Designing an antibody against an N-acetyltransferase domain

A lysine projects from a helix of the target, an N-acetyltransferase domain-containing protein from Betaproteobacteria, and meets two aspartates of an antibody Fv. All structures and binding effects here are computed rather than measured, and may be mistaken.

Target sequence: MTELTWRKAVPDDAAACIALRGRTRENAFTEAQLRDLGITVESWGDGIRGGLFSGYVCCANGRMAGYCFGDTASGEIVVLAILPEHEGAGIGKRLLGQVIDEFAANGFTSLFLGCSTDPASRSHGFYRHLGWAPTGTLDDAGDEILTLRIGQHA

Starting Fv: VH: EVQLVQSGAEVKKPGSSVKVSCKASGYTFTDFDISWVRQAPGQGLEWMGVIDPGEGDTNYAQKFQGRVTITADESTSTAYMELSSLRSEDTAVYYCARQWGQIWGRLDYWGQGTLVTVSS VL: NFMLTQPHSVSESPGKTVTISCTRSSGSIRGYFVQWYQQRPGSAPTTVIYEDKKRASGVPDRFSGSIDSSSNSASLTISGLKTEDEADYYCQSGDYVNLIAVFGGGTKLTVL

The predicted pose of the binder on its target:
């Protein structure tokens, strides 16, 4: 029997987040690949501590199963990562919902993210299923920018 | 073109279970959620729960947690709602409905409803 | 959990305007989209308004939705009332975190 627990991310979670990022089914990044991009346990932990990123974690039987973070200045969902063995349990949807709820409470009326343009990727269908809509533009990495309205404002 | 066709009316005894089916057609089954909503005679709509047919995950209203099980079969494009430990107050019309778009988006297509009568 | 509270019934004459309210008990109404459904006797509900104020296909522009953050409520407004508007109306909203939906108690509209 799997027990899921949910909580706000803290700086000490950075190591587990970075390790998990290398184990996702799609778009996995090893710790070395993340370091080459300037993403380390220290830099991610500092981002959480300093309030640049805000996010949530899900633990399965005490071990991190997934996480989601948003950029507190821009309203970008910067990462949603779930271990493959925990897919299909609604973890990604709930983590994303927790970030959306916090950012709406902090005054955001829309959020955005970069998403693979490949129709066969899981992420392409996942966000659209939840109501994220294409903006018709790509970011610098070639990802399609999707947006979600989360309030009454246009 | 989009249709949700439900199984027929049922008469059940208290303490038993009922399983209502909802066959979807006219769209890609895994692209949309299926919600279940009931309506007791003369009463309002009551949301019971939802399934993502592609991922298999479910969410239930607290009132039904532990008594309701919602499932989906991709191969037949059919969702099911099973309610256990039936009581007389579970007498209602049970609807399935397709959820469009956003996380709690509109329930844009509804099944015809299935009357479940719980009587001794 | 939260509740959505609607008046039990409203009535008004043909050609007039009616407003049906929907008050959310906890959490901000503006943070969660509101849908409105119409239900005629013996029929399944149909969508009238979604995402607070967008009209569903085929719904006349005399139907409108709005949000009032100060009272934590949504409203469905029907102008130019017609006898065919007589029906039950339900609001519905949700919760991003628990991914659940809640219906209001419903409002019977009578057009006299």
């Amino acid at each position: 029997m799997t027990e899921l627990t949910w909580r706000k991310a803290v700086p000490d979670d950075a190591a587990a987040c970075i390790a998990l990022r290398g184990r996702t089914r799609e778009n996995a990044f090893t710790e070395a690949q993340l370091r080459d991009l300037g993403i380390t346990v220290e830099s991610w932990g500092d981002g959480i501590r300093g309030g640049l990123f805000s996010g949530y974690v899900c633990c399965a039987n005490g071990r991190m199963a997934g996480y989601c973070f948003g950029d507190t200045a821009s309203g970008e969902i910067v990462v949603l990562a779930i271990l493959p063995e925990h897919e299909g349990a609604g973890i990604g949807k709930r983590l994303l919902g927790q970030v959306i709820d916090e950012f709406a409470a902090n005054g955001f009326t829309s959020l955005f993210l970069g998403c693979s343009t490949d129709p066969a990727s899981r992420s392409h269908g996942f966000y659209r299923h939840l109501g994220w809509a294409p903006t018709g533009t790509l970011d610098d990495a070639g990802d399609e920018i999707l947006t979600l309205r989360i309030g009454q404002h246009a | 073109e989009v249709q949700l066709v439900q199984s027929g009316a049922e008469v059940k005894k208290p303490g038993s279970s009922v399983k209502v089916s909802c066959k979807a057609s006219g769209y890609t089954f895994t692209d949309f959620d299926i919600s279940w909503v009931r309506q007791a005679p003369g009463q309002g709509l009551e949301w019971m729960g939802v399934i993502d047919p592609g991922e298999g995950d479910t969410n239930y209203a607290q009132k039904f947690q532990g008594r309701v099980t919602i499932t989906a079969d991709e191969s037949t494009s059919t969702a099911y709602m099973e309610l256990s430990s039936l009581r007389s107050e579970d007498t209602a019309v049970y609807y399935c409905a397709r959820q469009w778009g956003q996380i709690w988006g509109r329930l844009d297509y509804w099944g015809q409803g299935t009357l479940v009568t719980v009587s001794s | 959990n939260f509740m959505l509270t609607q008046p039990h019934s409203v009535s008004e004459s043909p050609g007039k305007t009616v407003t049906i309210s929907c008050t959310r008990s906890s959490g901000s109404i503006r943070g969660y989209f509101v849908q409105w459904y119409q239900q005629r006797p013996g029929s399944a509900p149909t969508t009238v308004i979604y995402e607070d104020k967008k009209r569903a296909s085929g719904v006349p522009d005399r139907f409108s939705g709005s949000i009032d953050s100060s009272s934590n409520s949504a409203s469905l407004t029907i102008s130019g009332l017609k006898t065919e508007d007589e029906a039950d109306y339900y609001c519905q909203s949700g919760d991003y975190v628990n991914l659940i939906a809640v219906f209001g108690g419903g409002t019977k509209l009578t057009v006299l």

Binder residues carry H: or L: for the heavy or light chain, and target residues have no prefix. Numbering is sequential along each chain. The lysine is K93, and its partners are H:D52 and H:D57. The heavy chain also reaches R122 and H129 to G131, while the light chain lies over G97 to D101 and R149 to Q152. Each step modifies the parent sequence, the best design so far, and only improvements are carried forward.

Step 1 is H:Q102M + L:E51I. The glutamine, in CDR-H3, rests against G131, and the glutamate, in CDR-L2, forms a salt bridge with R149. The variant's predicted engagement with the target fades sharply. No reliable complex emerges. Losing the charge pair is a plausible cause, but the two effects cannot be separated.

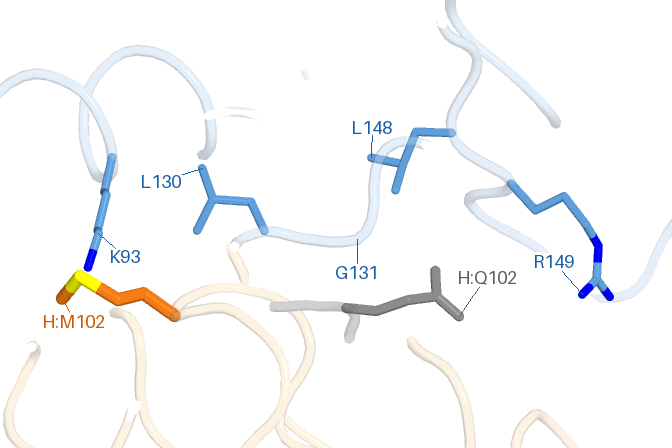
H:Q102M overlaid on the parent's pose near K93, L130 and G131, with the old side chain gray, the new one orange and target residues blue. Only one of the repeated predictions is pictured each time, with dashes for its possible hydrogen bonds; only those that persist from model to model count as bonds in the text.

Step 2 is L:R30L + L:V97I. The CDR-L1 arginine grazes T109 and I150 to Q152, and the CDR-L3 valine sits against Q98 and D101. In predicted binding, the parent sequence has a large advantage. The variant cannot be placed with confidence. Isoleucine may crowd the helix, though the leucine could also contribute.

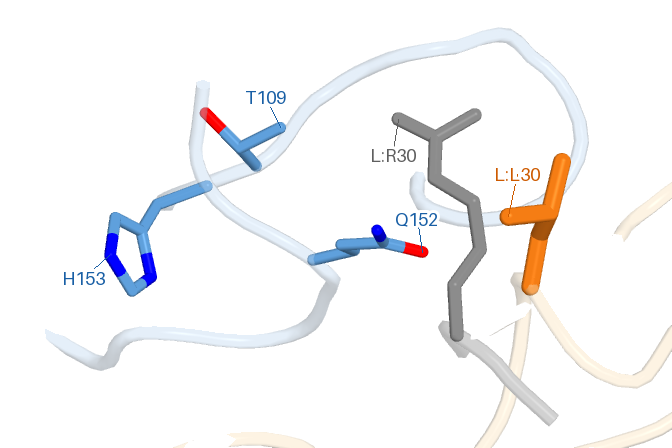
L:R30L beside T109, Q152 and H153.

Step 3, L:R30E, reverses the charge of that same peripheral arginine. Following this substitution, the Fv is expected to bind more weakly. The glutamate makes a backbone-to-backbone hydrogen bond with Q152, so its contacts do not explain the decline.

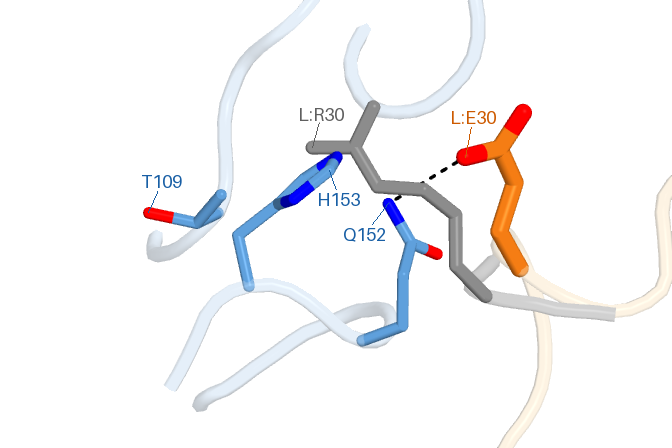
L:R30E with T109, Q152 and H153.

Step 4, L:D52L, replaces a CDR-L2 aspartate that brushes G151 and Q152. Computed affinity turns out about unchanged. Leucine settles against Q152, but covering a polar loop residue probably earns little.

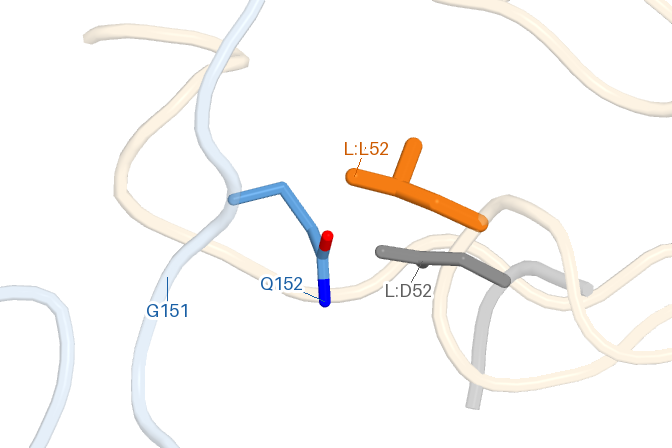
L:D52L next to G151 and Q152.

Step 5 is L:F33Y + L:N98Q. The CDR-L1 phenylalanine lies against R149 and G151, and the CDR-L3 asparagine just reaches R94. Engagement likely falls steeply. No trustworthy pose is found. The added hydroxyl may fit poorly where the ring meets the target, but the longer glutamine is also a suspect.

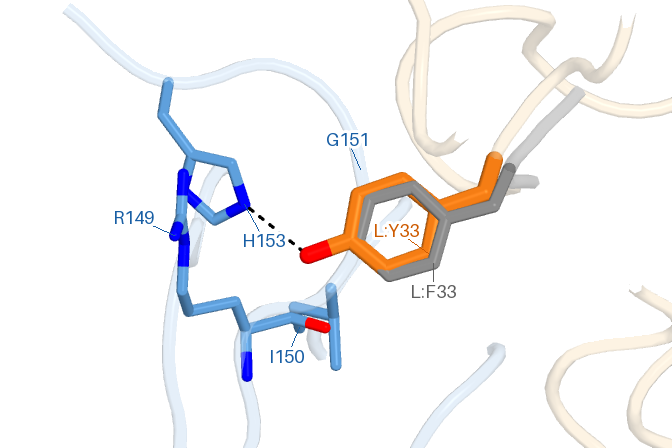
L:F33Y near R149, I150 and G151.

Step 6 is H:F32W + H:G101D. The CDR-H1 phenylalanine skims H129, and the CDR-H3 glycine shares a backbone hydrogen bond with G131. The binding prediction favors the parent sequence by a wide margin. The variant's placement is uncertain. Such a close backbone approach may need glycine, although the bulkier tryptophan could also disturb its own loop.

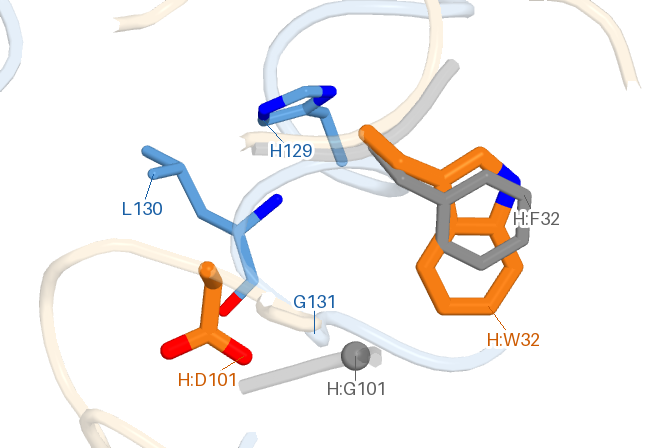
H:F32W + H:G101D overlaid on the parent's pose by H129, L130 and G131.

Step 7, L:R30G + L:Y32S, removes the peripheral arginine and a CDR-L1 tyrosine that hydrogen-bonds to D101. The Fv is predicted to bind about as strongly as before. Glycine grazes G151 and Q152, serine makes no lasting contact, and L:F33 gains packing on I150. Either the tyrosine's bond is worth little or other changes offset its loss.

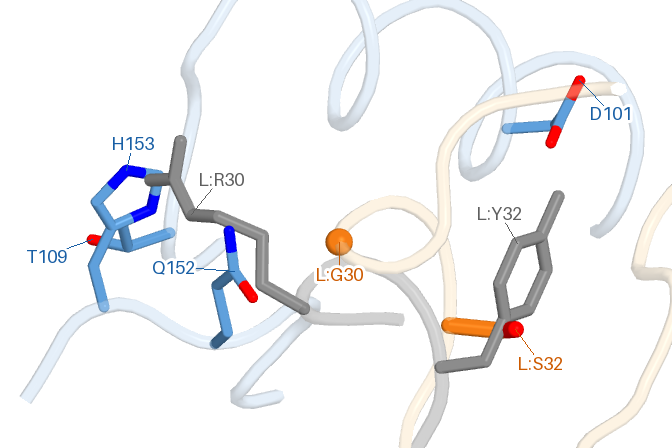
L:R30G + L:Y32S with D101, T109 and Q152.

Step 8, H:F32D + L:Y32N, replaces the ring that skims H129 and the tyrosine bonded to D101. Modelled affinity turns out much the same. The new residues touch those partners only lightly, while H:T30 gains a backbone hydrogen bond to H129, H:D52 leans on H129, and L:F33 reaches I150. Neither replaced ring seems essential.

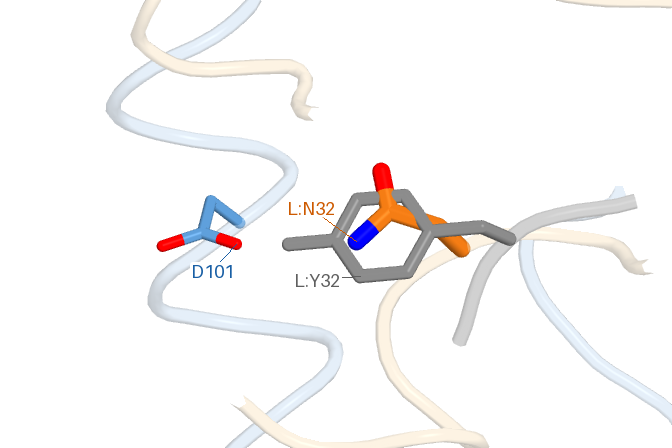
L:Y32N beside D101.

Step 9, H:Q102F, changes only the glutamine resting on G131. Engagement with the target likely intensifies. Phenylalanine nestles against L96, I100 and L130; elsewhere, L:K53 meets Q152 and L:L99 leaves K93. Burying a ring among nonpolar helix side chains probably supplies the gain. This variant becomes the parent sequence.

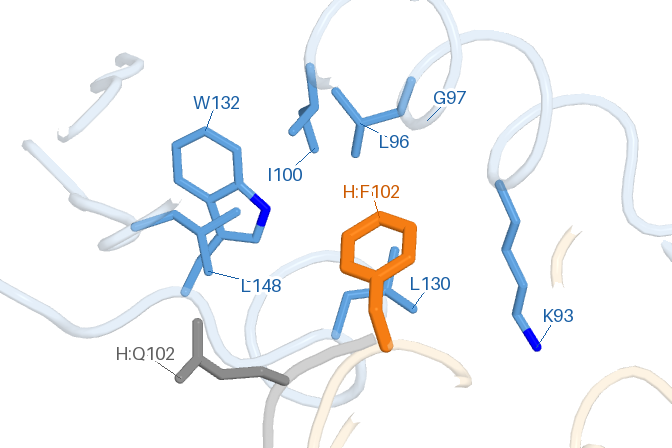
H:Q102F among L96, I100 and L130, with the earlier binder laid onto the new pose.

Step 10 is H:D33N. In the current parent, this CDR-H1 aspartate forms a salt bridge with K93 and both touches and hydrogen-bonds to H129. For predicted binding, the advantage goes heavily to the parent sequence. Asparagine keeps only the hydrogen bond. Since the two side chains are nearly the same shape, the negative charge facing K93 is probably what matters.

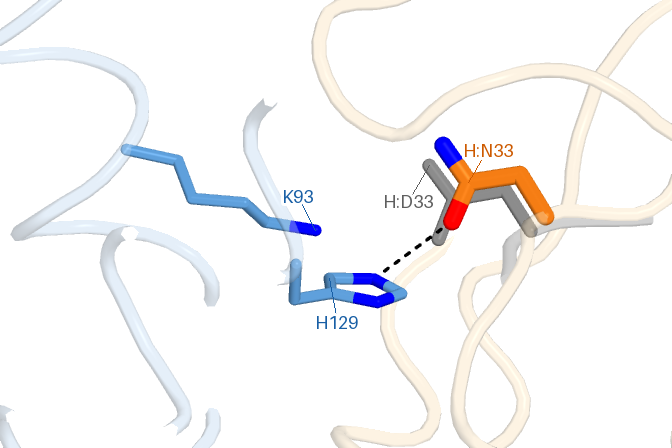
H:D33N with K93 and H129.

Step 11, H:E55Q, neutralizes a CDR-H2 glutamate paired with R122. Afterward, the Fv is expected to bind about as well as before. Glutamine only brushes G88, R122 and F126, and L:L99 returns to K93. Salt bridges differ in value, and this one may be too exposed to water to contribute much.

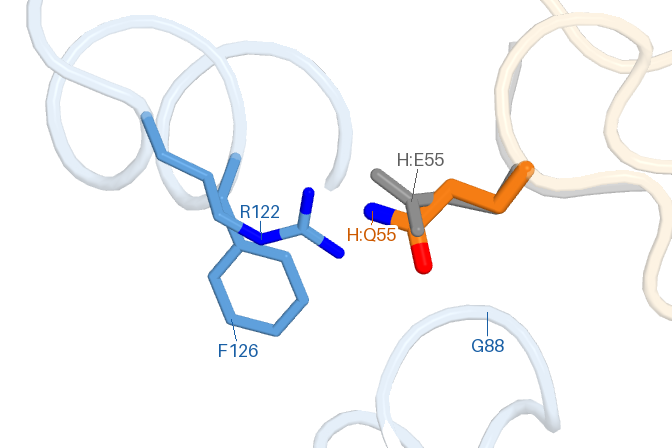
H:E55Q near G88, R122 and F126.

Step 12 is L:R30G + L:G31R. The arginine now hydrogen-bonds to the backbone of Q152, and the glycine lightly contacts A104 and I150. Predicted affinity turns out higher, and both substitutions are kept. L:R31 forms a salt bridge with D101 and lies along A104 and A105. L:G30 skims G151 to H153, L:Y96 bonds to the backbone of I150, and L:K53 leaves Q152. The shifted arginine, now facing an acid, is the likeliest source of the gain, though it is not tested alone.

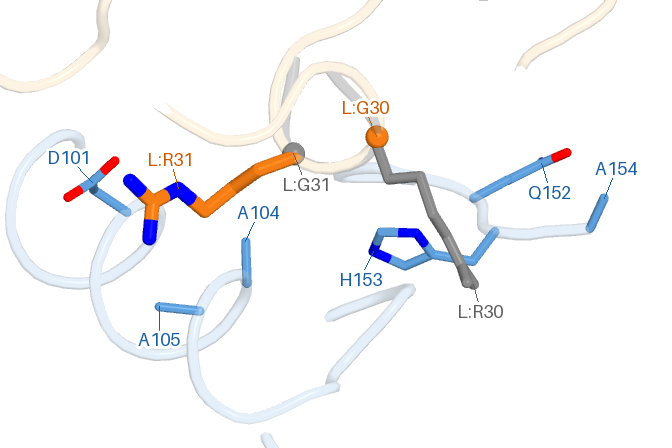
L:R30G + L:G31R with D101, A104, A105 and Q152.

Step 13, L:L99W, enlarges a CDR-L3 leucine that currently rests on R94. The variant's engagement likely fades. Tryptophan lies against K93 instead, where its bulk may disturb the lysine's charge pairs.

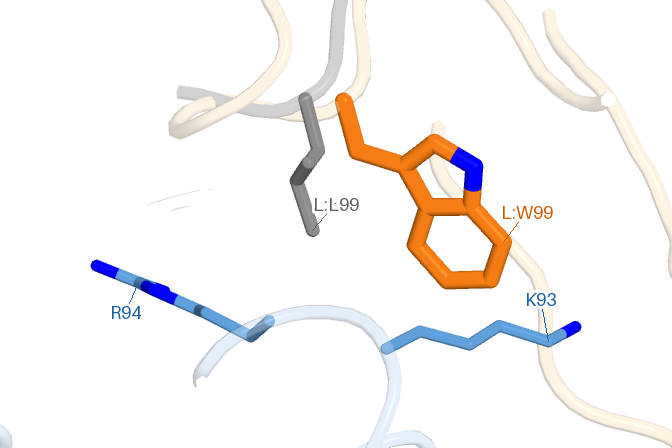
L:L99W beside K93 and R94.

Step 14 is H:T30Y + H:W104I. The CDR-H1 threonine bonds to H129 through its backbone, and the CDR-H3 tryptophan grazes L148. In computed binding, the parent sequence comes out ahead. Tyrosine keeps the backbone bond, isoleucine has no stable contact, and H:D52 gains a hydrogen bond to H129. These contacts leave the decline unexplained.

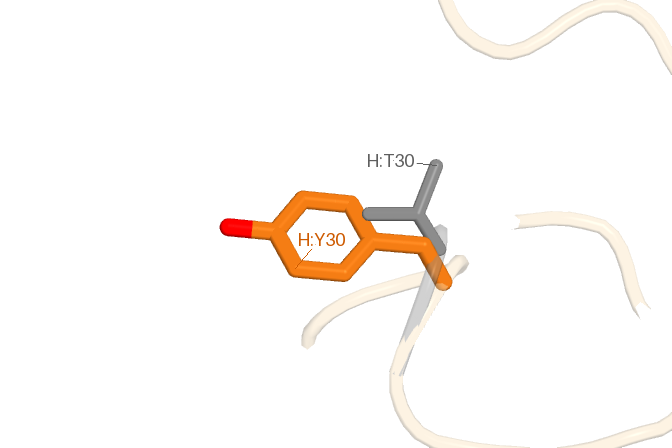
H:T30Y, with no target residue near enough to draw.

Step 15, L:K54D, replaces a CDR-L2 lysine whose positive charge sits close to R149. Following this substitution, the Fv is predicted to bind more strongly. Aspartate forms a salt bridge with R149, and H:F102 gains contact with L148. Turning repulsion into attraction is the natural explanation, and the substitution joins the parent sequence.

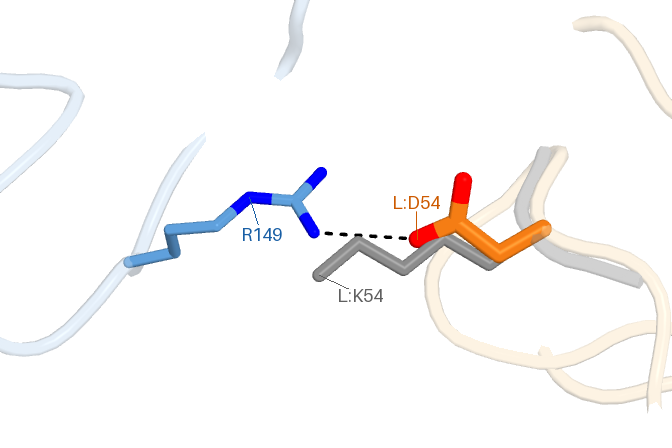
L:K54D next to R149.

Step 16 is H:G54F + H:W104P, in CDR-H2 and CDR-H3. Neither old residue holds a steady contact in this parent. Computed affinity turns out higher, and both substitutions are carried forward. Phenylalanine spreads over R122, G125, F126 and H129, while proline makes no lasting contact. H129 trades its hydrogen bonds with H:T30, H:D31 and H:D33 for one with H:D52; H:E55 meets F126, and H:F102 meets K93. The ring probably fills space above G125, which has no side chain, although proline may also help by shaping its loop.

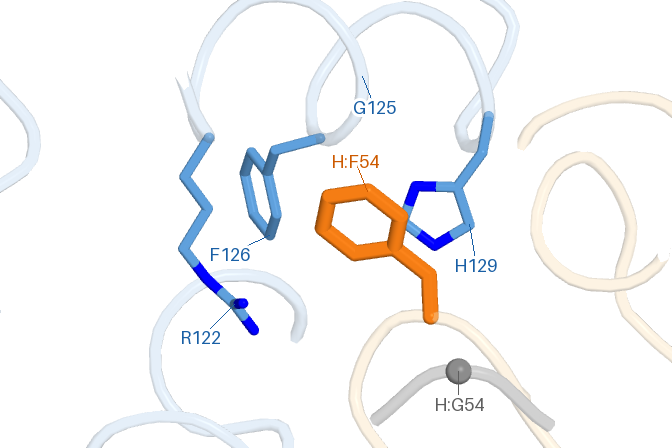
H:G54F with R122, G125, F126 and H129.

Step 17 is H:D52K + H:W100H. The CDR-H2 aspartate pairs with K93 and hydrogen-bonds to H129, whereas the CDR-H3 tryptophan has no persistent target contact. Engagement likely drops sharply. No dependable pose results. A lysine facing K93 should be repelled, though losing the tryptophan could also unsettle the binder.

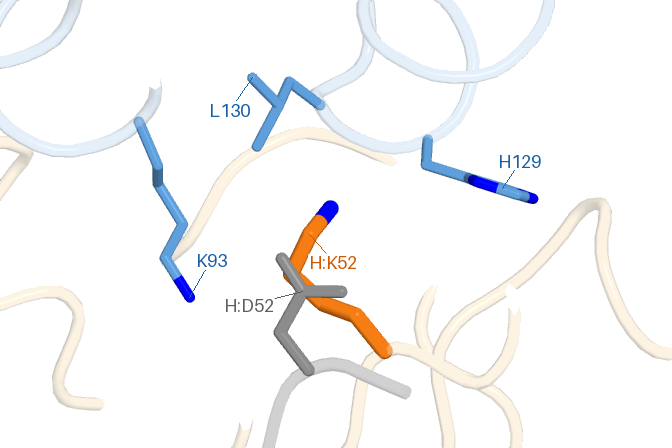
H:D52K near K93, H129 and L130.

The best design is that of step 16, carrying H:G54F + H:Q102F + H:W104P + L:R30G + L:G31R + L:K54D. Its modelled interface is confident, and it is predicted to bind far better than the starting Fv.

Final Fv: VH: EVQLVQSGAEVKKPGSSVKVSCKASGYTFTDFDISWVRQAPGQGLEWMGVIDPFEGDTNYAQKFQGRVTITADESTSTAYMELSSLRSEDTAVYYCARQWGFIPGRLDYWGQGTLVTVSS VL: NFMLTQPHSVSESPGKTVTISCTRSSGSIGRYFVQWYQQRPGSAPTTVIYEDKDRASGVPDRFSGSIDSSSNSASLTISGLKTEDEADYYCQSGDYVNLIAVFGGGTKLTVL

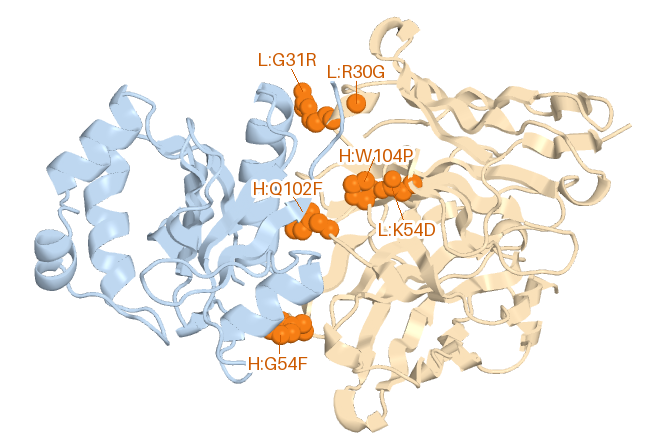
The whole final complex, with the target pale blue, the binder pale orange and side chains that differ from the start as orange spheres.

The predictions favor a binder that matches this target's charges and covers its nonpolar patches. Acids at H:33, H:52 and H:57 surround K93, with the clearest evidence for H:33. Acids at L:51 and L:54 face R149, and arginine at L:31 faces D101. Phenylalanine suits H:102, against I100, L130 and L148, and appears to suit H:54, over G125 and F126. L:F33, L:Y96, L:V97 and L:L99 supply further packing. The polar contacts of H:E55 and L:Y32 seem dispensable.

The predictions argue against neutralizing H:D33, placing a positive charge by R149, introducing glutamate at L:30, or enlarging L:L99 to tryptophan. More tentatively, since the evidence comes from paired substitutions, they discourage lysine at H:52, loss of the acid at L:51, and added bulk at H:G101, L:F33 or L:V97.